# Substitutions in a minibinder against a homeodomain phBC6A51-type protein

The target is a homeodomain phBC6A51-type domain-containing protein from the Microgenomates group.

Target sequence: MSNPMGRPQISISAKDLLFRKLEPYLNAGFSLRKACREAKANRAWVYTLIQRDDTFADQITRAKQYLEVYFITFIAHLVSGYSFRILRGEQIKTEELDFLKWYAVHANHMSEEFGRRINPVPAIDPEMEIRKFKRIMAECKENPN

Starting binder sequence: NDDNKLLLKVIKALLEIYMEFRKLVEKGEFNEEVMDRIIERVKKSVKRIMEDSKPTEKAKRIIEFLIEKLIQIVKRYLNDDD

This is the structural model for those sequences.
Amino acid sequence: MSNPMGRPQISISAKDLLFRKLEPYLNAGFSLRKACREAKANRAWVYTLIQRDDTFADQITRAKQYLEVYFITFIAHLVSGYSFRILRGEQIKTEELDFLKWYAVHANHMSEEFGRRINPVPAIDPEMEIRKFKRIMAECKENPN
Amino acid sequence: NDDNKLLLKVIKALLEIYMEFRKLVEKGEFNEEVMDRIIERVKKSVKRIMEDSKPTEKAKRIIEFLIEKLIQIVKRYLNDDD
């Protein structure tokens, strides 16, 4: 007797569905307590999962860090455009060079550290990123429950 | 061009404030009064930098976005009850 095909489709675990409900609120900067309230998620279950499931805990941590990672890496992408101008042979004004020196000494390590710990932010149009982020924030407000 | 100089000045100011904010959080010295001071410093620094400038709409939107992000980050640390 042969077993019929036992996996008719890919299913999403309850943990994955729970995280997907929380993620936009955590990305928007909500505390975990507030994210649970807004997403109508069982808070006790979320805290239990964080304690017992390292993968889920890691997902929560990354989602909570989203704003800082985005802020630092977005700035790094804006600054990288000056390197692009230099490679094209454009002259850099003194003020721009002074900033690049300052950035290299005081700030550049933040973008490298965040990029290694969390998925790198792709080089994309800043205008498009602003629109994308504003849509996410609007979705959070539209779905307060 | 003028947008580039303006944007770099704003970026530097915001990063300096962010690094100071991080130090205060790490020392356990962050509270609502400190948050209010940081937010006021963000607004005053950007206003001063943008004084007498004529940014394009693109530069203005980028600056507003960066300010919004930093303020959201700072407020999150006060409201985090984990």

All structures and binding outcomes described here were predicted by computation, and none was measured.

## Round 1: F65Q

The binder's Phe65, in helix 3, packed against target Tyr70, Phe74, Ile130 and Phe133. The F65Q variant was predicted to bind about as tightly as the starting sequence, which remained the working design. Gln65 only grazed Phe133, and the salt bridge from binder Arg61 to target Glu127 disappeared. The contacts did not explain why these losses were tolerated.

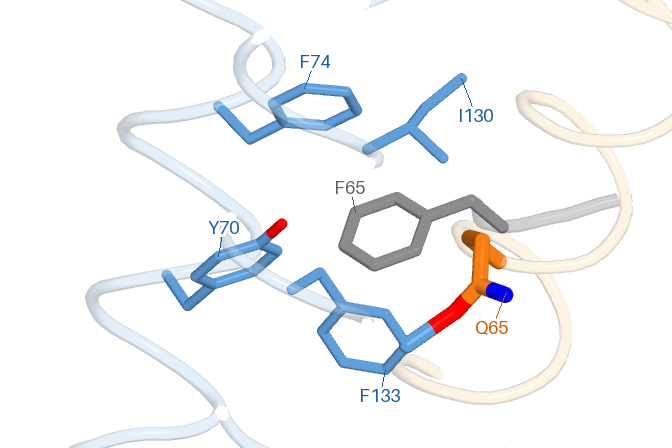
F65Q is shown with the old side chain in gray, the new one in orange, and target Tyr70, Phe74, Ile130 and Phe133 in blue. Here and below, any dashes link polar atoms that lie close in one sampled model; only those that persist from model to model count as bonds in the text.

## Round 2: K12R

Lys12, in binder helix 1, lay against target Phe99 and Trp102. After K12R, the modelled interface was plausibly as stable as before, and the substitution was not kept. Arginine reached the same rings, probably because it too has a long stem that can rest on an aromatic face.

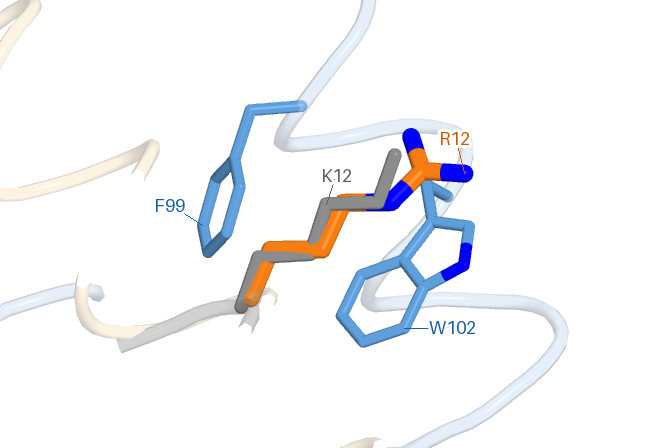
K12R is shown beside target Phe99 and Trp102.

## Round 3: N1D/R76N

The binder's terminal Asn1 had no lasting target contact. Its Arg76, in helix 3, touched target Gly29 and Lys64, hydrogen-bonded to the Lys64 backbone and formed a salt bridge with Glu68. N1D/R76N was predicted to be a neutral change and was set aside. Asp1 brushed target Lys93, while Asn76 retained only Gly29, suggesting that the arginine's polar bonds were dispensable.

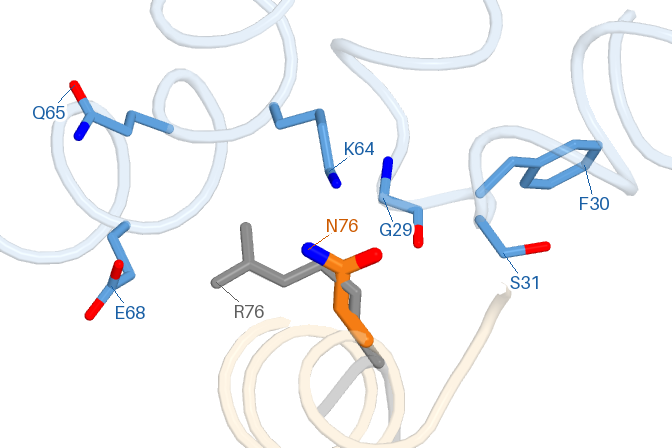
R76N is shown with target Gly29, Phe30, Ser31, Lys64, Gln65 and Glu68.

## Round 4: L70I

The binder's Leu70, in helix 3, rested on target Phe71. Introducing L70I preserved the predicted affinity, and leucine stayed. Isoleucine met the same ring, so either aliphatic shape apparently fitted.

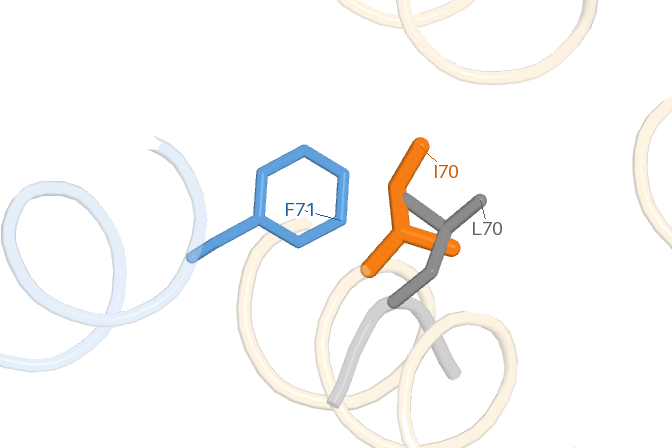
L70I is shown against target Phe71.

## Round 5: L15I/K58Y

Leu15, in binder helix 1, sat among target Ile75, Trp102 and Tyr103, while Lys58, in helix 3, touched target Glu127. For L15I/K58Y, the computed affinity declined, and the pair was dropped.

Ile15 kept leucine's partners and added Met110, Tyr58 shifted to target Glu139 and Cys140, and binder Met19 lost Trp102. Binder Glu26 also came near the like-charged target Glu113. Isoleucine branches close to the backbone and may have disturbed the fit, but Tyr58 could equally have been responsible.

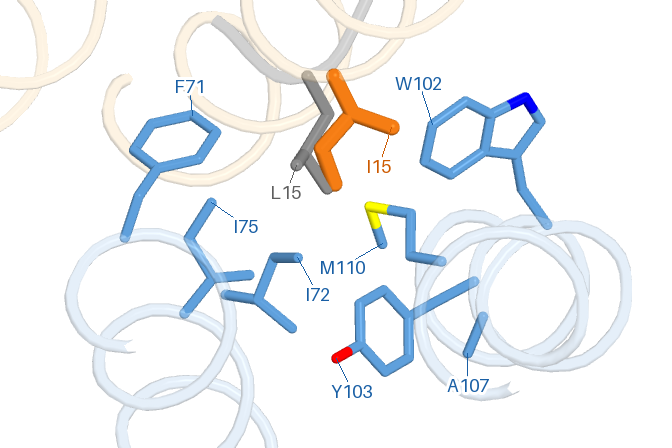
L15I is shown among target residues including Ile75, Trp102, Tyr103 and Met110.

## Round 6: L15V/R22M

This round altered the binder's Leu15, in the same hydrophobic pocket, and Arg22, a helix 1 residue salt-bridged to target Glu68. In L15V/R22M, the predicted interaction was greatly weakened, and the working design stood. No reliable bound arrangement emerged. Valine may have underfilled the pocket, and methionine cannot form a salt bridge, but their effects could not be separated.

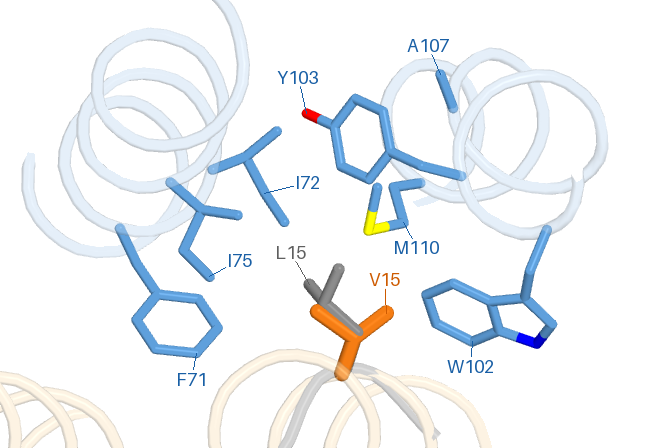
L15V is shown with target residues including Ile75, Trp102 and Tyr103.

## Round 7: K12Y/L15W

The binder's Lys12 and Leu15 both contacted target Trp102 from neighboring turns of helix 1. The K12Y/L15W variant was predicted to bind far less tightly than the working design and was discarded. It could not be placed on the target with confidence. The added rings may have crowded an already aromatic surface. Every variant lacking Leu15 had fared worse, although each carried a second substitution.

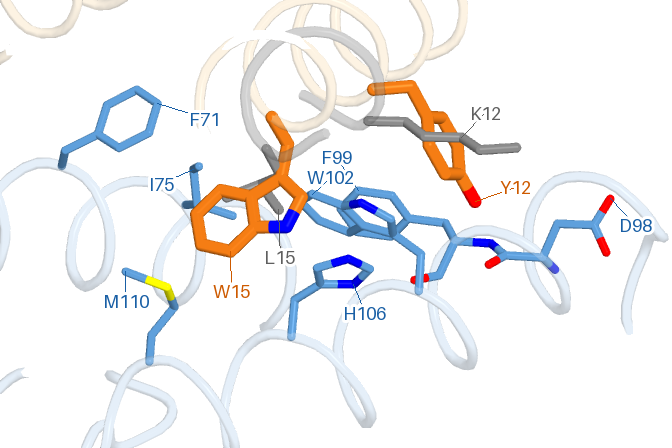
K12Y/L15W is shown with target residues including Phe71, Ile75, Phe99 and Trp102.

## Round 8: K69M/R76G

Lys69, in binder helix 3, lay against target Leu67, Phe71 and Phe133, while Arg76 made its polar bonds to target Lys64 and Glu68. After K69M/R76G, the modelled interface was plausibly more stable, and this variant became the working design.

Met69 packed against Leu67, Tyr70 and Phe71, whereas Gly76 only skimmed Gly29. Elsewhere, binder Glu64 gained a salt bridge to target Lys134, binder Glu68 met Phe133, and binder Gln72 hydrogen-bonded to the Ala28 backbone. Methionine offers lysine's reach without bringing a charge into a hydrophobic patch. That could explain the gain, though neither substitution was tested alone.

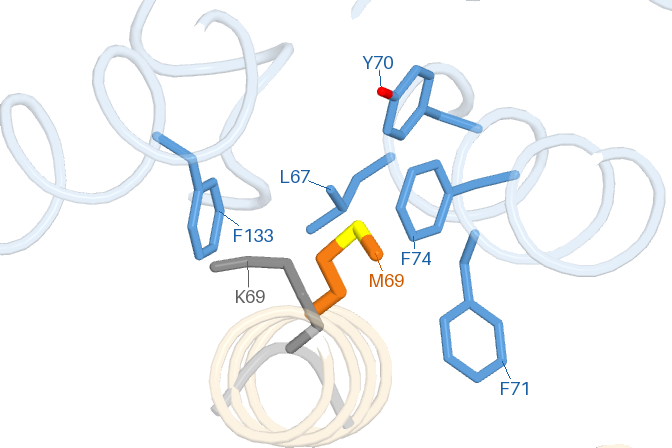
K69M is shown among target Leu67, Tyr70, Phe71, Phe74 and Phe133.

## Round 9: N79G

Asn79, in the binder's closing loop, had only glancing contact with target Ser31. N79G was probably neutral for predicted binding and was not adopted. Glycine remained just as peripheral, and the loss of binder Gln72's hydrogen bond carried no evident cost.

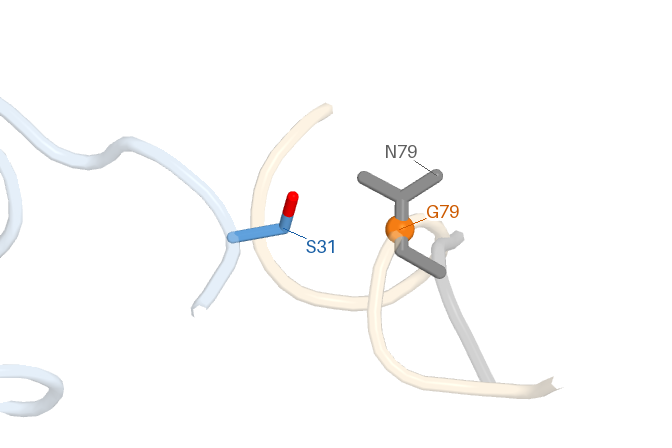
N79G is shown near target Ser31.

## Round 10: F65Y

The binder's Phe65 still occupied the patch formed by target Tyr70, Phe74, Ile130 and Phe133. Introducing F65Y left the expected affinity about the same, so phenylalanine was retained. Tyrosine kept these partners and also touched Glu129. Together with round 1, this suggested a tolerant position.

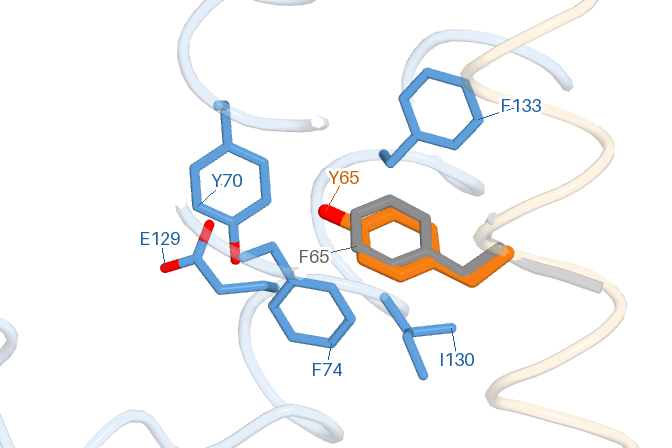
F65Y is shown with target Tyr70, Phe74, Glu129, Ile130 and Phe133.

## Round 11: L8M/E68L

Leu8, in binder helix 1, contacted target Tyr82, Glu96 and Phe99, and the binder's Glu68, in helix 3, touched target Phe133. For L8M/E68L, the computed affinity held steady, and neither substitution was carried forward. Both new side chains kept the old partners. Methionine was presumably an adequate hydrophobic replacement, while leucine beside Phe133 brought no visible benefit in this pairing.

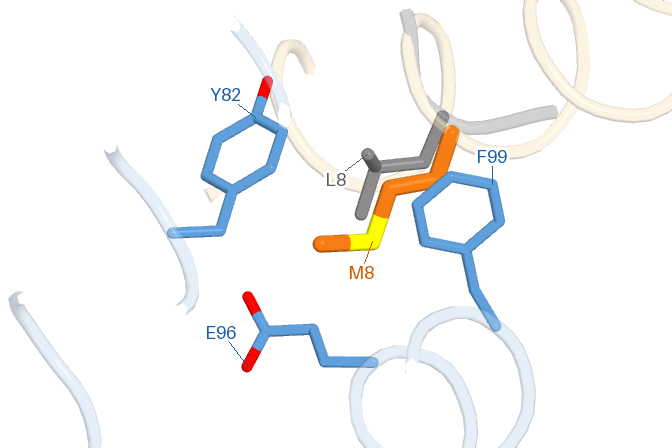
L8M is shown with target Tyr82, Glu96 and Phe99.

## Round 12: L70Y/I73T

In binder helix 3, Leu70 touched target Phe71, and Ile73 spanned target Leu67, Glu68 and Phe71. In L70Y/I73T, the modelled interaction was much weaker, and the pair was rejected.

The new tyrosine still met Phe71, but Thr73 kept only Glu68. The binder also lost its Glu64 salt bridge and Gln72 hydrogen bond, though Arg22 gained a bridge to target Glu113. The smaller, polar threonine probably covered the hydrophobic surface poorly, and tyrosine's bulk may have contributed.

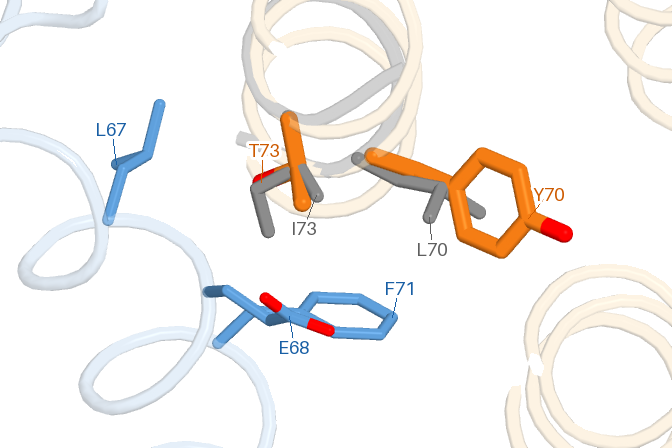
L70Y/I73T is shown with target Leu67, Glu68 and Phe71.

## Round 13: D82Q

The binder's last residue, Asp82, lightly touched target Arg33 and Tyr47. The D82Q variant was predicted to bind about as tightly as the working design, which was unchanged. Gln82 made no persistent contact, suggesting that the terminal side chain contributed little.

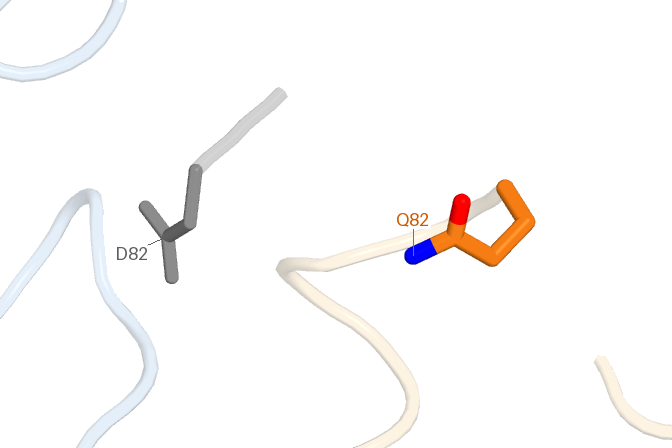
D82Q is shown with the old binder laid onto the new pose and no target residue close enough to draw.

## Round 14: K5I

Lys5, near the start of binder helix 1, only brushed target Glu95; in the starting design it had lain near the like-charged target Lys93. After K5I, the computed interface was plausibly more stable, and Ile5 joined Met69 and Gly76 in the working design.

Isoleucine packed against Lys93, Glu95 and Glu96. Charged side chains have hydrocarbon stems, and a compact nonpolar residue could probably nestle against these without repelling Lys93. As the sole substitution, K5I could be credited with the gain.

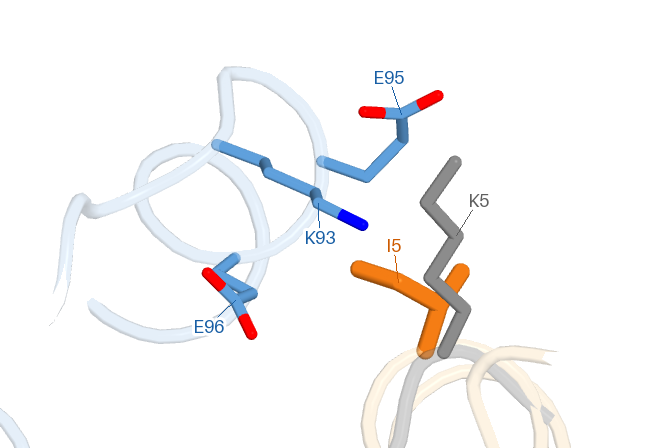
K5I is shown with target Lys93, Glu95 and Glu96.

## Round 15: D82Q

With Ile5 in place, the binder's Asp82 made only slight contact with target Arg33. D82Q was predicted to be neutral in this background too and was not kept. Glutamine likewise grazed Arg33, and a new hydrogen bond from binder Asp80 to the target's Leu32 backbone gave no apparent advantage.

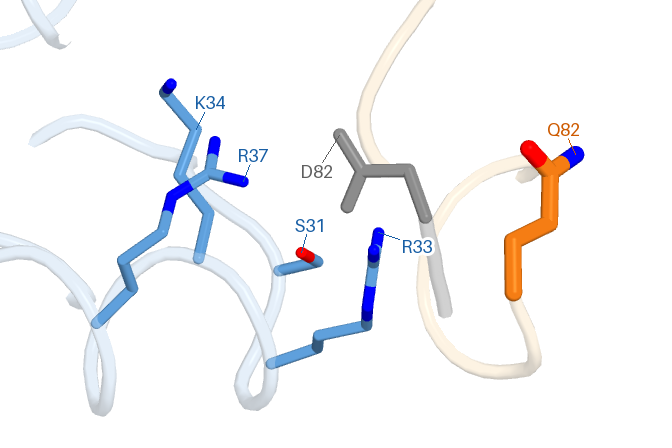
D82Q is shown near target Ser31, Arg33, Lys34 and Arg37.

## Round 16: K12V/D80T

The binder's Lys12 lay across target Phe99 and Trp102, while Asp80, in the closing loop, skimmed target Ser31. Introducing K12V/D80T lowered the predicted affinity, so both original residues stayed.

Val12 reached Phe99 but not Trp102, and Thr80 remained marginal. Valine's short reach was the likelier cause, consistent with the tolerance of arginine in round 2, although D80T could not be excluded.

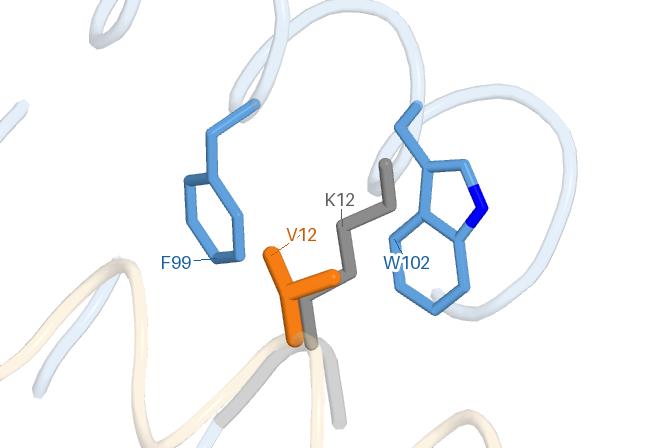
K12V is shown beside target Phe99 and Trp102.

## Round 17: N4Q/G76N

Asn4, in binder helix 1, lightly contacted target Arg85 and Glu96, and Gly76 sat at the edge of target Gly29. For N4Q/G76N, the modelled affinity fell, and the working design was retained.

Gln4 hydrogen-bonded to Arg85, Asn76 packed against Gly29, and binder Asp82 formed a salt bridge with target Lys64. Binder Gln72 lost its bond to Ala28, but that loss had been tolerated in round 9. The contacts offered no clear explanation for the decline.

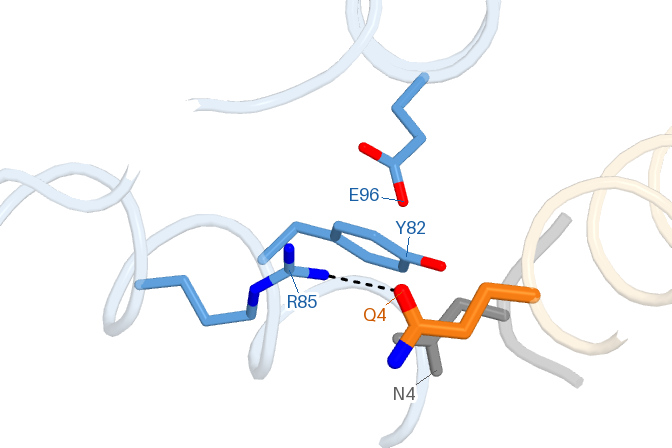
N4Q is shown with target Tyr82, Arg85 and Glu96.

## The final design

The best design overall carried K5I/K69M/R76G. It had a confidently modelled interface and was predicted to bind far better than the starting binder.

Final binder sequence: NDDNILLLKVIKALLEIYMEFRKLVEKGEFNEEVMDRIIERVKKSVKRIMEDSKPTEKAKRIIEFLIEMLIQIVKGYLNDDD

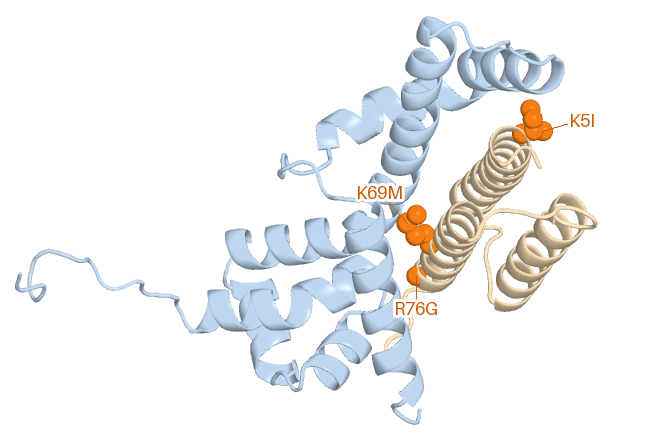
The final complex is shown with the target in pale blue, the binder in pale orange and the side chains that differ from the start as orange spheres.

## What the target wants from a binder

The predictions favored hydrophobic packing from helices 1 and 3. In helix 1, this meant isoleucine at position 5, leucine or methionine at 8, a long lysine or arginine at 12 across target Phe99 and Trp102, and leucine at 15. The binder's Tyr18 and Arg22 supplied polar bonds to target Glu68, as did Tyr77 from helix 3, though none was tested alone.

Around target Phe71, the favored helix 3 had Leu66, which was never varied, methionine at 69, leucine or isoleucine at 70, and isoleucine at 73. Glycine at 76 accompanied the gain with Met69. Position 65 accepted aromatic or polar residues, and substitutions at 79 and 82 made little difference.

The predictions argued against lysine at 5 and, from paired substitutions only, against shortening 12, replacing Leu15, or combining a bulky ring at 70 with a small polar residue at 73. Extra polar bonds at the rim did not reliably improve predicted binding.